An arginine on a strand of the target, a cupin domain-containing protein from Verrucomicrobiota, offered a positive charge and a long side chain for packing. Near it lay a stretch of small residues and loops bearing prolines and leucines. The binder was a 75-residue minibinder that met this surface with two helices and nearby loops.

Target sequence: MKQENPTIEICPGITRRTVANGKTMYQMMATLAAGSRMPPHSHPQEQLVYILEGKMRLIVDGVPHELSTGDSFYLASNVPHGVETLLPTRVLDTFSPPRDDYLALDEKVRQEGTT

Starting binder sequence: LPYYFGEETDEEFVEWLEEEADELSGREAKALIKFLKRLLKGYRFPKKIRRRLRRLIRRLRRIVRRARRRARRRR

The two are predicted to dock like this:
């Protein structure tokens, strides 16, 4: 295998891969196809969004924020937000506390791949 | 087939893609075509939205062709 952590599609055209995990923090790489979107959602974790490359709209409480390569954005706990992309985009997402749901999915996929 | 976003699609999102299409390079238009075709193949849409998505793909194909012609002329 080329990678220890699996690449998992979280919605059509958007994949994630866990890149770091600690006691209080979690990080993943998200890859977003041109024209992909994630509808408004929320989660208890705080989140830092960093655009590695590309361009997307981050819609926070219905207000769009355009983010491009090198931009960062802070999302407080439980703030509703969605994503819309025009260009292929790569994002580094940092969460605190960790996304235990995503870590559990990683382990499930690993077990299916070795079993 | 399931609906892309449940029973309804966000008409505002499709409108935004239509508005931004002319700003895309040939490569970017190709990438968008690829994803839109995947959506149309894998999901159900309201008839009006499906027609708009197919029309958008045709428009994006023209952008790709225009970009190919420009590349050939630069040779």
């Amino acid at each position: 295998m080329k990678q220890e952590n699996p690449t998992i599609e979280i919605c059509p055209g958007i994949t994630r891969r866990t890149v770091a995990n600690g006691k209080t923090m979690y990080q993943m790489m998200a890859t977003l196809a041109a024209g992909s979107r994630m509808p408004p959602h929320s989660h208890p974790q705080e989140q830092l969004v960093y655009i590695l490359e590309g361009k997307m709209r981050l819609i926070v409480d219905g207000v769009p924020h355009e983010l491009s390569t090198g931009d960062s954005f802070y999302l407080a706990s439980n703030v509703p937000h969605g994503v819309e992309t025009l260009l292929p985009t790569r994002v580094l997402d940092t969460f605190s506390p960790p996304r235990d749901d995503y870590l559990a999915l990683d382990e499930k996929v690993r077990q299916e791949g070795t079993t | 087939l399931p609906y892309y976003f449940g029973e309804e699609t966000d008409e505002e999102f499709v409108e935004w893609l239509e508005e931004e299409a002319d700003e895309l390079s040939g490569r970017e238009a190709k990438a968008l075509i690829k994803f839109l075709k995947r959506l149309l193949k894998g999901y159900r849409f309201p008839k009006k939205i499906r027609r708009r998505l197919r029309r958008l793909i045709r428009r994006l194909r023209r952008i790709v062709r225009r970009a190919r012609r420009r590349a050939r002329r630069r040779r």

All structures and changes in binding came from computation, not experiment. Each variant was built on and compared with the template, meaning the best design so far, and mutations always refer to the binder.

The first variant was p.Glu20Asp + p.Phe35Val + p.Arg38Lys. Binder Glu20, in helix 1, had rested on target Leu86; in helix 2, Phe35 had covered target Pro12, Gly13, Ala33, Gly35 and Ser36, and Arg38 had paired with target Glu9. What the variant did to predicted binding was reduce it sharply. No reliable pose emerged. Three shorter side chains may have lost their reach, but the blame could not be divided.

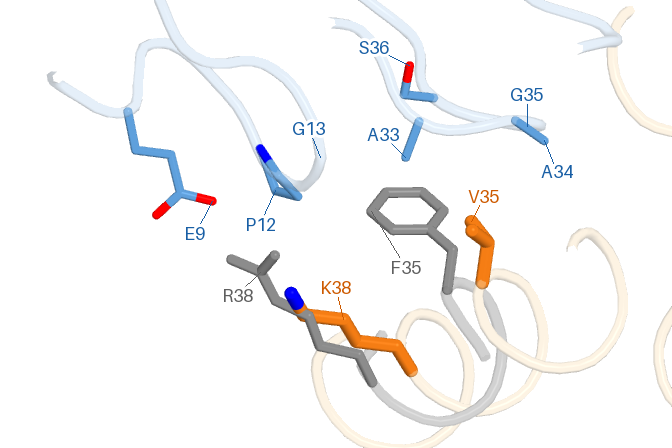
Mutations p.Phe35Val + p.Arg38Lys, with old side chains in gray, new ones in orange, and target residues including Glu9, Pro12 and Gly35 in blue. Only one of the repeated predictions is pictured each time, with dashes for its possible hydrogen bonds; only those that persist from model to model count as bonds in the text.

In helix 1, p.Asp10Ala removed a carboxylate that had formed a salt bridge with the target's arginine, Arg37. This variant behaved in the model as a compromised binder. Its placement was uncertain, probably because alanine could not pair with that charge.

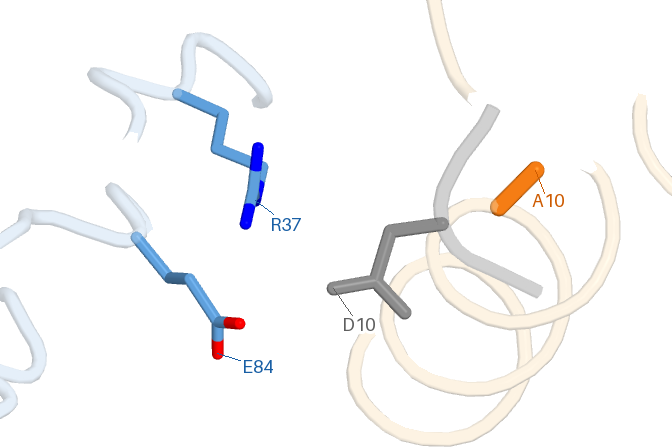
Mutation p.Asp10Ala near target Arg37 and Glu84.

Mutation p.Phe5Pro replaced a ring in the binder's opening loop that had lain against target Arg37 and Pro39. The prediction was that the variant bound better, and it became the template. Proline settled against target Pro12 instead, and may also have stiffened the loop.

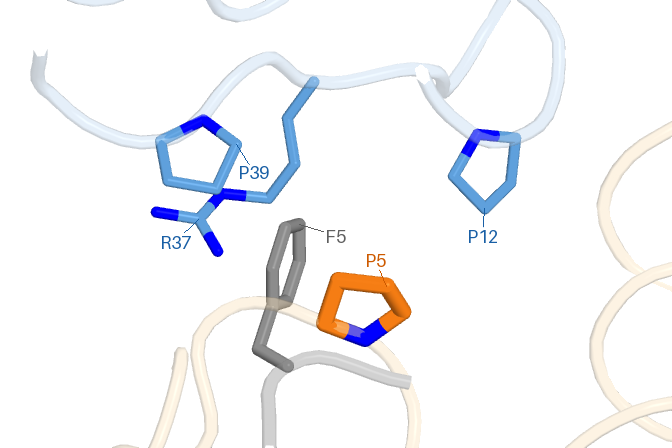
Mutation p.Phe5Pro with target Pro12, Arg37 and Pro39.

In helix 2, p.Leu39Gln changed a leucine that had only grazed target Pro12. Here was the deal: predicted binding was far worse. There was no dependable pose, and so faint a contact did not explain the loss. Perhaps the amide found no polar partner in this template.

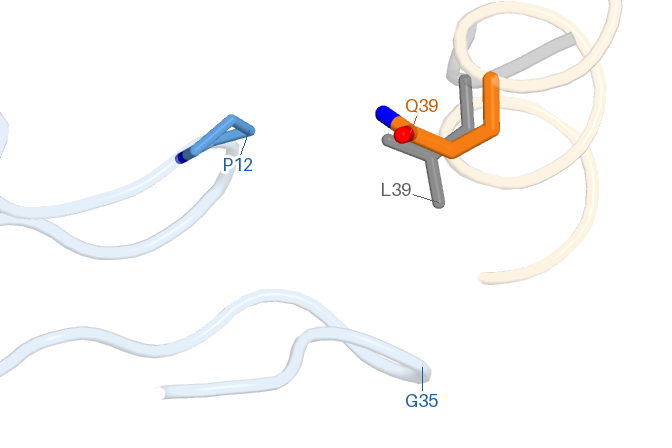
Mutation p.Leu39Gln beside target Pro12 and Gly35.

Next came p.Trp16Tyr + p.Leu32Arg + p.Tyr43Phe. Binder Trp16 had spanned target Arg57, Glu84, Thr85 and Leu86, while binder Leu32 and Tyr43 had met target Ala34 and Pro12, respectively. In this model, the mutations appeared to leave the binder much worse at binding. It could not be placed reliably. A smaller ring, a new charge or a missing hydroxyl could each have contributed.

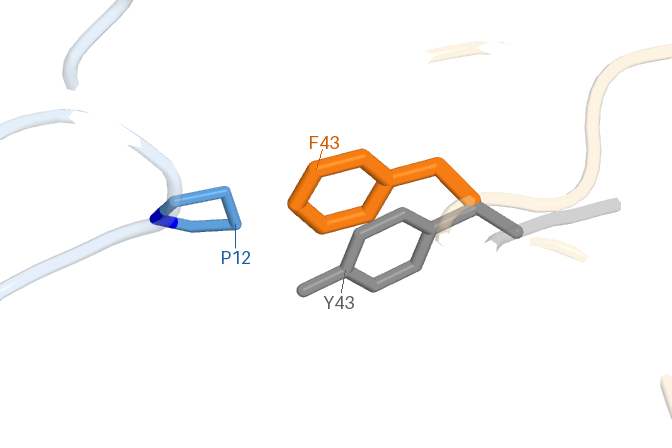
Mutation p.Tyr43Phe by target Pro12, laid onto the template's pose.

Mutation p.Phe13Asn took from helix 1 a ring that had pressed against target Gly35, Arg37 and Glu84. As I read the prediction, this was a large loss for binding. No convincing pose remained, presumably because a small amide could not replace a broad nonpolar face.

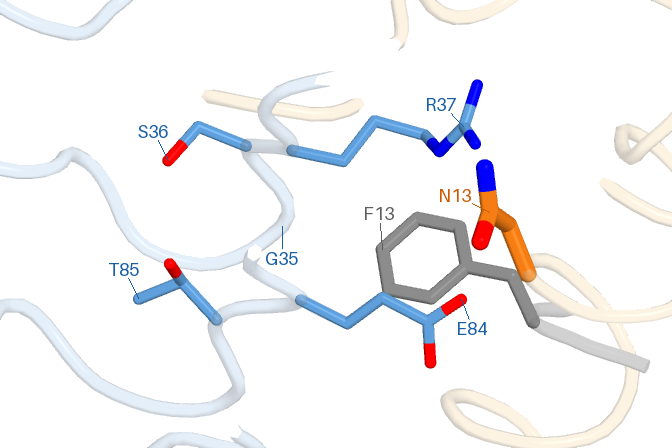
Mutation p.Phe13Asn on the template's pose, near target Gly35, Arg37 and Glu84.

One helical turn along, p.Leu17Asp altered a leucine in light contact with target Thr85 and Leu86. Its effect on computed binding was a steep reduction. The pose was unresolved; a charge in largely nonpolar surroundings was probably costly.

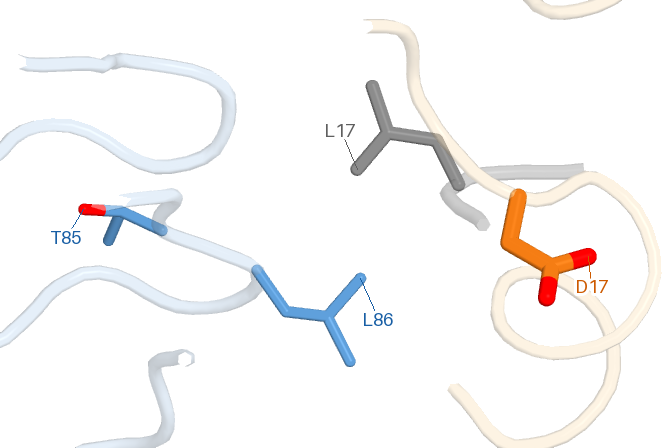
Mutation p.Leu17Asp on the template's pose, beside target Thr85 and Leu86.

In p.Tyr4Lys + p.Glu12Asp + p.Glu28Phe, the tyrosine had touched target Pro12 and Arg37, binder Glu12 had lacked a steady partner, and binder Glu28 had leaned on target Leu87. The variant behaved as a weaker binder in the prediction. The new phenylalanine reached target Leu87 and Pro88, but neither lysine nor aspartate held a contact. Losing the tyrosine's packing may have outweighed any gain.

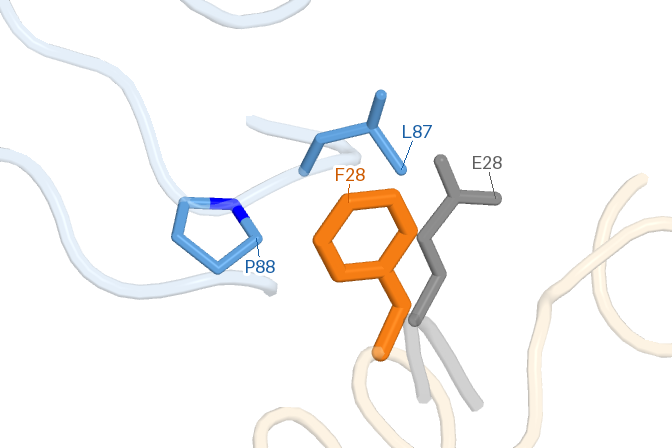
Mutation p.Glu28Phe with target Leu87 and Pro88.

Variant p.Leu24Val + p.Phe35Gly shortened a leucine between the helices, which had rested on target Leu86, and removed the ring covering target Pro12, Gly13 and Ala33 through Ser36. The computed verdict was better binding, and both mutations entered the template. Valine only brushed target Leu86, and glycine only skimmed target Ala34 and Gly35, but the pose shifted. Binder Pro5, Leu32 and Arg38 gained contacts with target Pro40, Leu86 and Pro12, respectively. Binder Tyr4 and Pro5 left target Pro12, and binder Phe13 left target Gly35. Removing the ring plausibly let helix 2 settle differently, although neither mutation was tested alone.

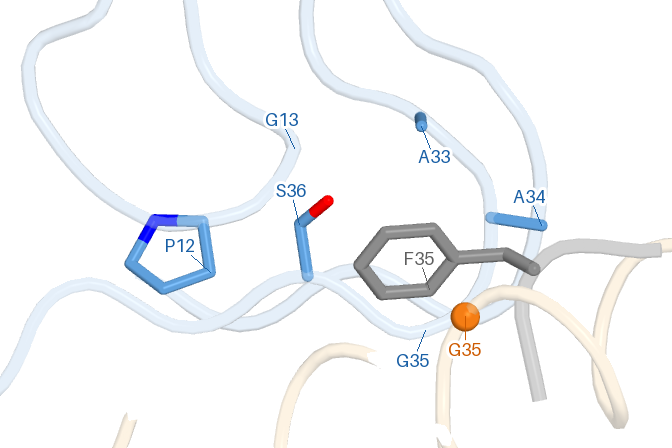
Mutation p.Phe35Gly facing target Pro12, Gly13 and Ala33 through Ser36.

Mutation p.Pro5Val exchanged the loop proline that now sat against target Pro40. The story here was that predicted binding stayed about the same, so the template kept proline. Valine hardly reached target Pro40, suggesting that this contact mattered little.

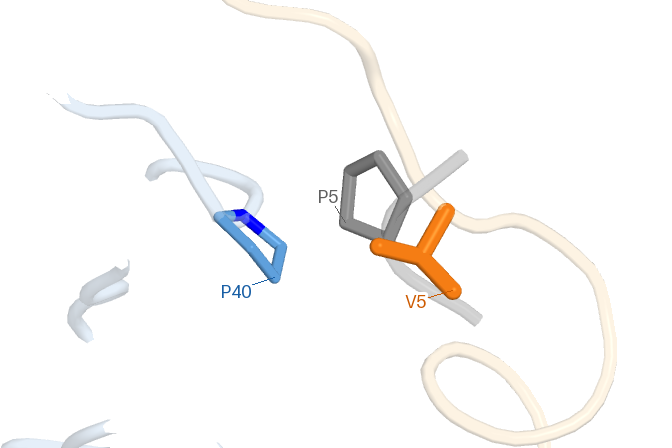
Mutation p.Pro5Val next to target Pro40.

Variant p.Trp16Tyr + p.Val24Ile changed the tryptophan lying across target Arg57 and Glu84 through Leu86, and the valine grazing target Leu86. In the model, it appeared to leave the binder worse at binding. Tyrosine kept target Arg57 and Glu84 but lost Thr85 and Leu86, while isoleucine's contact stayed faint. The smaller ring was therefore the likelier cause.

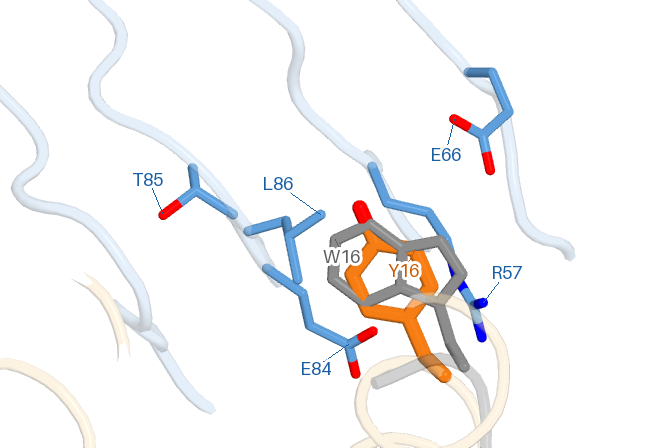
Mutation p.Trp16Tyr among target Arg57, Glu84, Thr85 and Leu86.

Variant p.Trp16Gln + p.Val24Met + p.Glu28Phe altered the same two residues and the glutamate resting on target Leu87. To my eye, the prediction was a heavy loss for binding. No trustworthy pose resulted. Loss of the tryptophan's flat surface was a plausible reason, though not an isolated one.

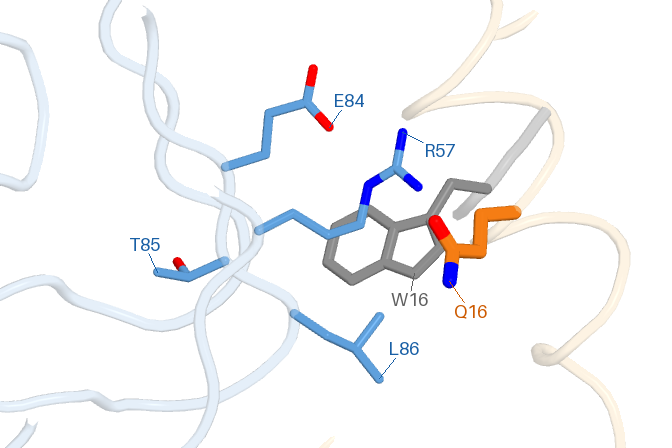
Mutation p.Trp16Gln on the template's pose, near target Arg57 and Glu84 through Leu86.

Mutation p.Leu17Trp enlarged a helix 1 residue that just reached target Leu86. What it did to modelled binding was reduce it greatly, leaving no clear pose. Since aspartate had also fared badly, this position probably needed both nonpolar character and moderate size.

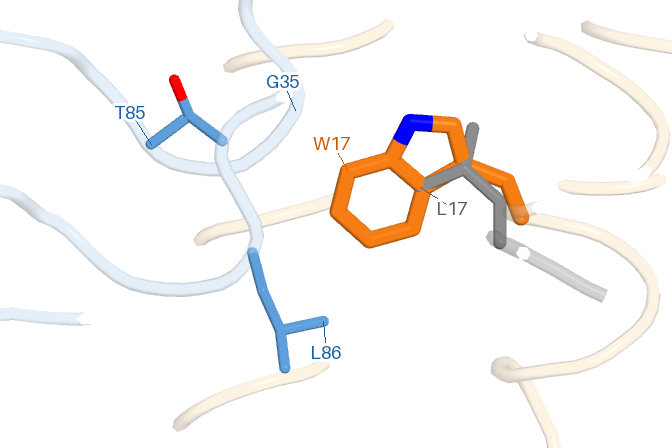
Mutation p.Leu17Trp with target Gly35, Thr85 and Leu86.

Variant p.Asp10Glu + p.Gly35Lys lengthened the acid paired with target Arg37 and replaced the glycine skimming target Ala34 and Gly35. It behaved in the calculation as a severely compromised binder. Its placement was unreliable. The longer acid may have strained the salt bridge, or lysine may have crowded the target's strand.

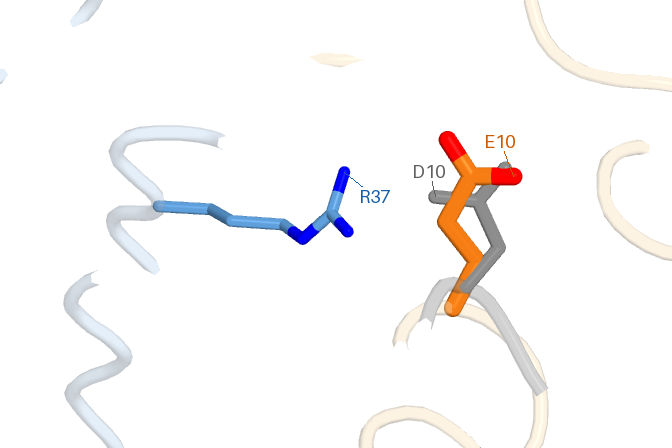
Mutation p.Asp10Glu on the template's pose, opposite target Arg37.

Mutation p.Leu39Gln then recurred, with the leucine now lightly touching target Gly35 and Arg37. The prediction read as better binding, and the variant became the template. Glutamine hydrogen-bonded to the backbone of target Pro12 and Arg37 and lay against target Gly35 and Ser36. Binder Leu32 and Leu36 gained target Ala34 and Gly35, respectively, while binder Pro5 lost target Pro40. The same mutation had earlier been strongly disfavored. Probably the shifted pose, without binder Phe35, had brought the backbone within the amide's reach: a mutation's value depended on its neighbors.

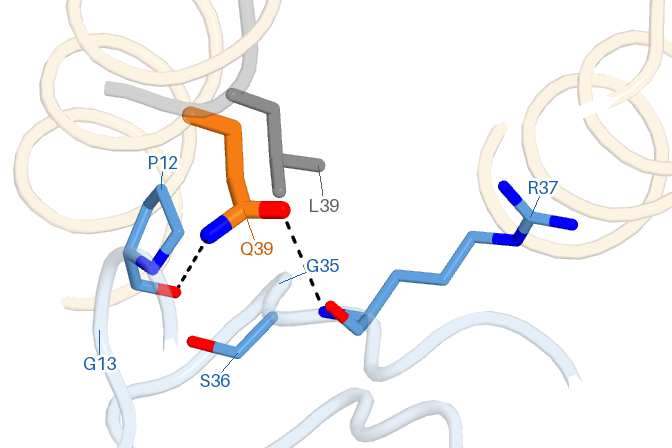
Mutation p.Leu39Gln among target Pro12, Gly35, Ser36 and Arg37.

In helix 1, p.Thr9Glu replaced a threonine hydrogen-bonded to target Arg37. The upshot was about the same predicted binding, and the template stood. Glutamate only brushed the arginine, while binder Ala31 gained target Pro88, perhaps an even trade.

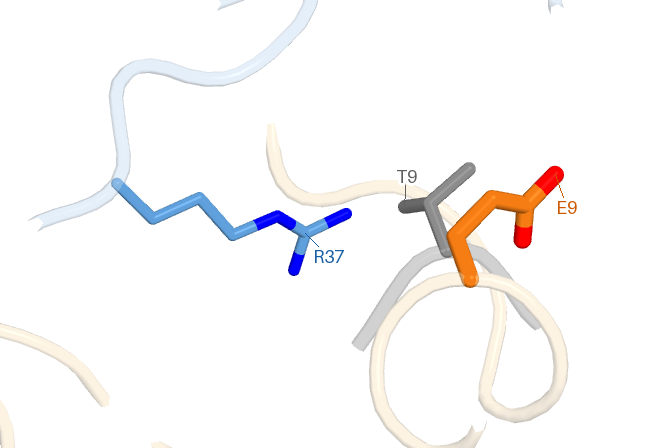
Mutation p.Thr9Glu beside target Arg37.

Variant p.Pro5Phe + p.Gly42Ser changed residues in marginal contact with target Pro39 and Pro12, respectively. In this model, the binder appeared no better or worse, and neither mutation was kept. Phenylalanine covered target Arg37 through Pro40, and serine met target Pro12. Binder Trp16, Glu20 and Ala31 gained target Met56, Lys55 and Pro88, respectively. However, hydrogen bonds from binder Thr9 to target Arg37 and binder Gln39 to target Pro12 disappeared, as did binder Leu36's packing. Gains and losses seemingly cancelled.

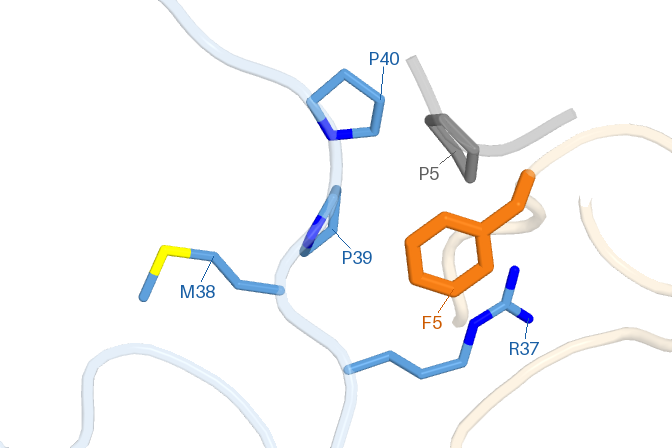
Mutation p.Pro5Phe along target Arg37 through Pro40.

Variant p.Phe13Lys + p.Leu32Tyr changed one residue in each helix. The phenylalanine had lain against target Ser36, Arg37 and Glu84, and the leucine against target Ala34 and Leu86. As I saw it, this was a steep predicted loss for binding, and neither mutation was kept. The model could not settle on a pose; lysine may have been repelled by the target's arginine, or tyrosine may have been too bulky.

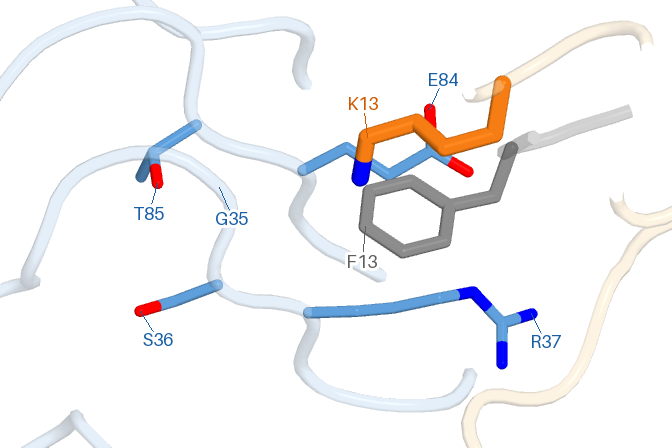
Mutation p.Phe13Lys near target Ser36, Arg37 and Glu84.

In p.Pro5Phe + p.Thr9Glu + p.Val24Leu, the proline had grazed target Pro39, the threonine had hydrogen-bonded to target Arg37, and the valine had brushed target Leu86. What the variant did to predicted binding was improve it, and all three mutations were kept, restoring the starting binder's Phe5 and Leu24. Phenylalanine lay along target Arg37, Met38 and Pro39, glutamate made a backbone hydrogen bond with target Arg37, and leucine packed against target Leu86. Binder Trp16 added target Met56, binder Leu17 closed on target Leu86, and binder Glu20 formed a salt bridge with target Lys55. The first two mutations had appeared in neutral variants, so the leucine or the combination may have made the difference.

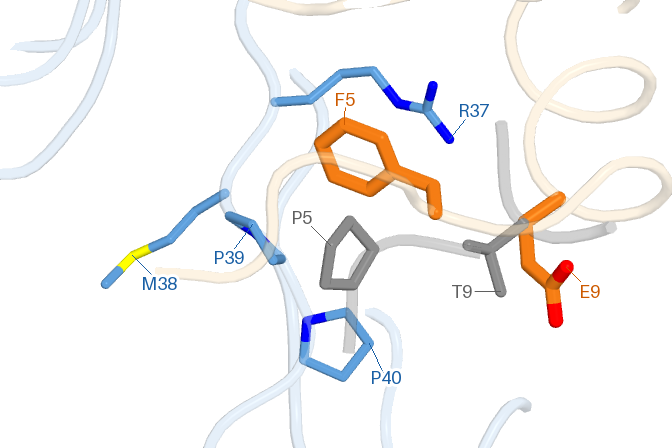
Mutations p.Pro5Phe + p.Thr9Glu with target Arg37 through Pro40.

The best design overall differed from the start by p.Thr9Glu + p.Phe35Gly + p.Leu39Gln. It had a confidently modelled interface and was predicted to bind far better.

Final binder sequence: LPYYFGEEEDEEFVEWLEEEADELSGREAKALIKGLKRQLKGYRFPKKIRRRLRRLIRRLRRIVRRARRRARRRR

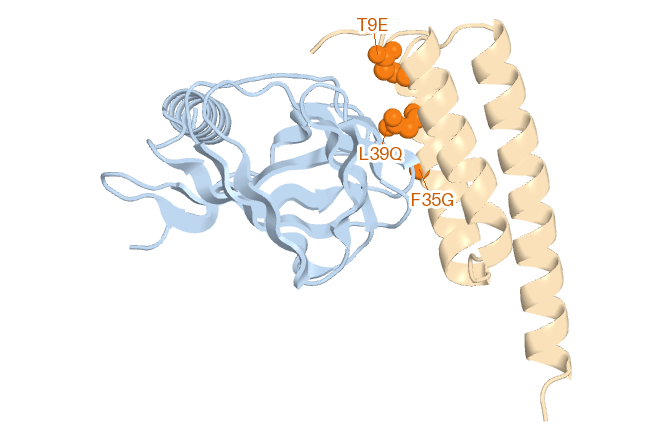
The final complex, with the target in pale blue, the binder in pale orange, and side chains that differ from the start as orange spheres.

The predictions favored a binder that surrounded target Arg37 with a short acid at position 10 and an aromatic ring at 13, supported by binder Phe5 and Tyr43. Around target Leu86, they favored tryptophan at binder position 16 and leucines at 17 and 24, with binder Glu20 reaching target Lys55. In helix 2, they favored leucines at 32 and 36 against the target's small residues, and a backbone-binding glutamine at 39 when accompanied by glycine at 35. Binder positions 5 and 9 tolerated some variety. The changes to avoid were a polar residue at 13, charge or bulk at 17, and loss of the acid at 10. Smaller residues at 16 and larger ones at 32 also looked unfavorable, though only combined mutations tested them.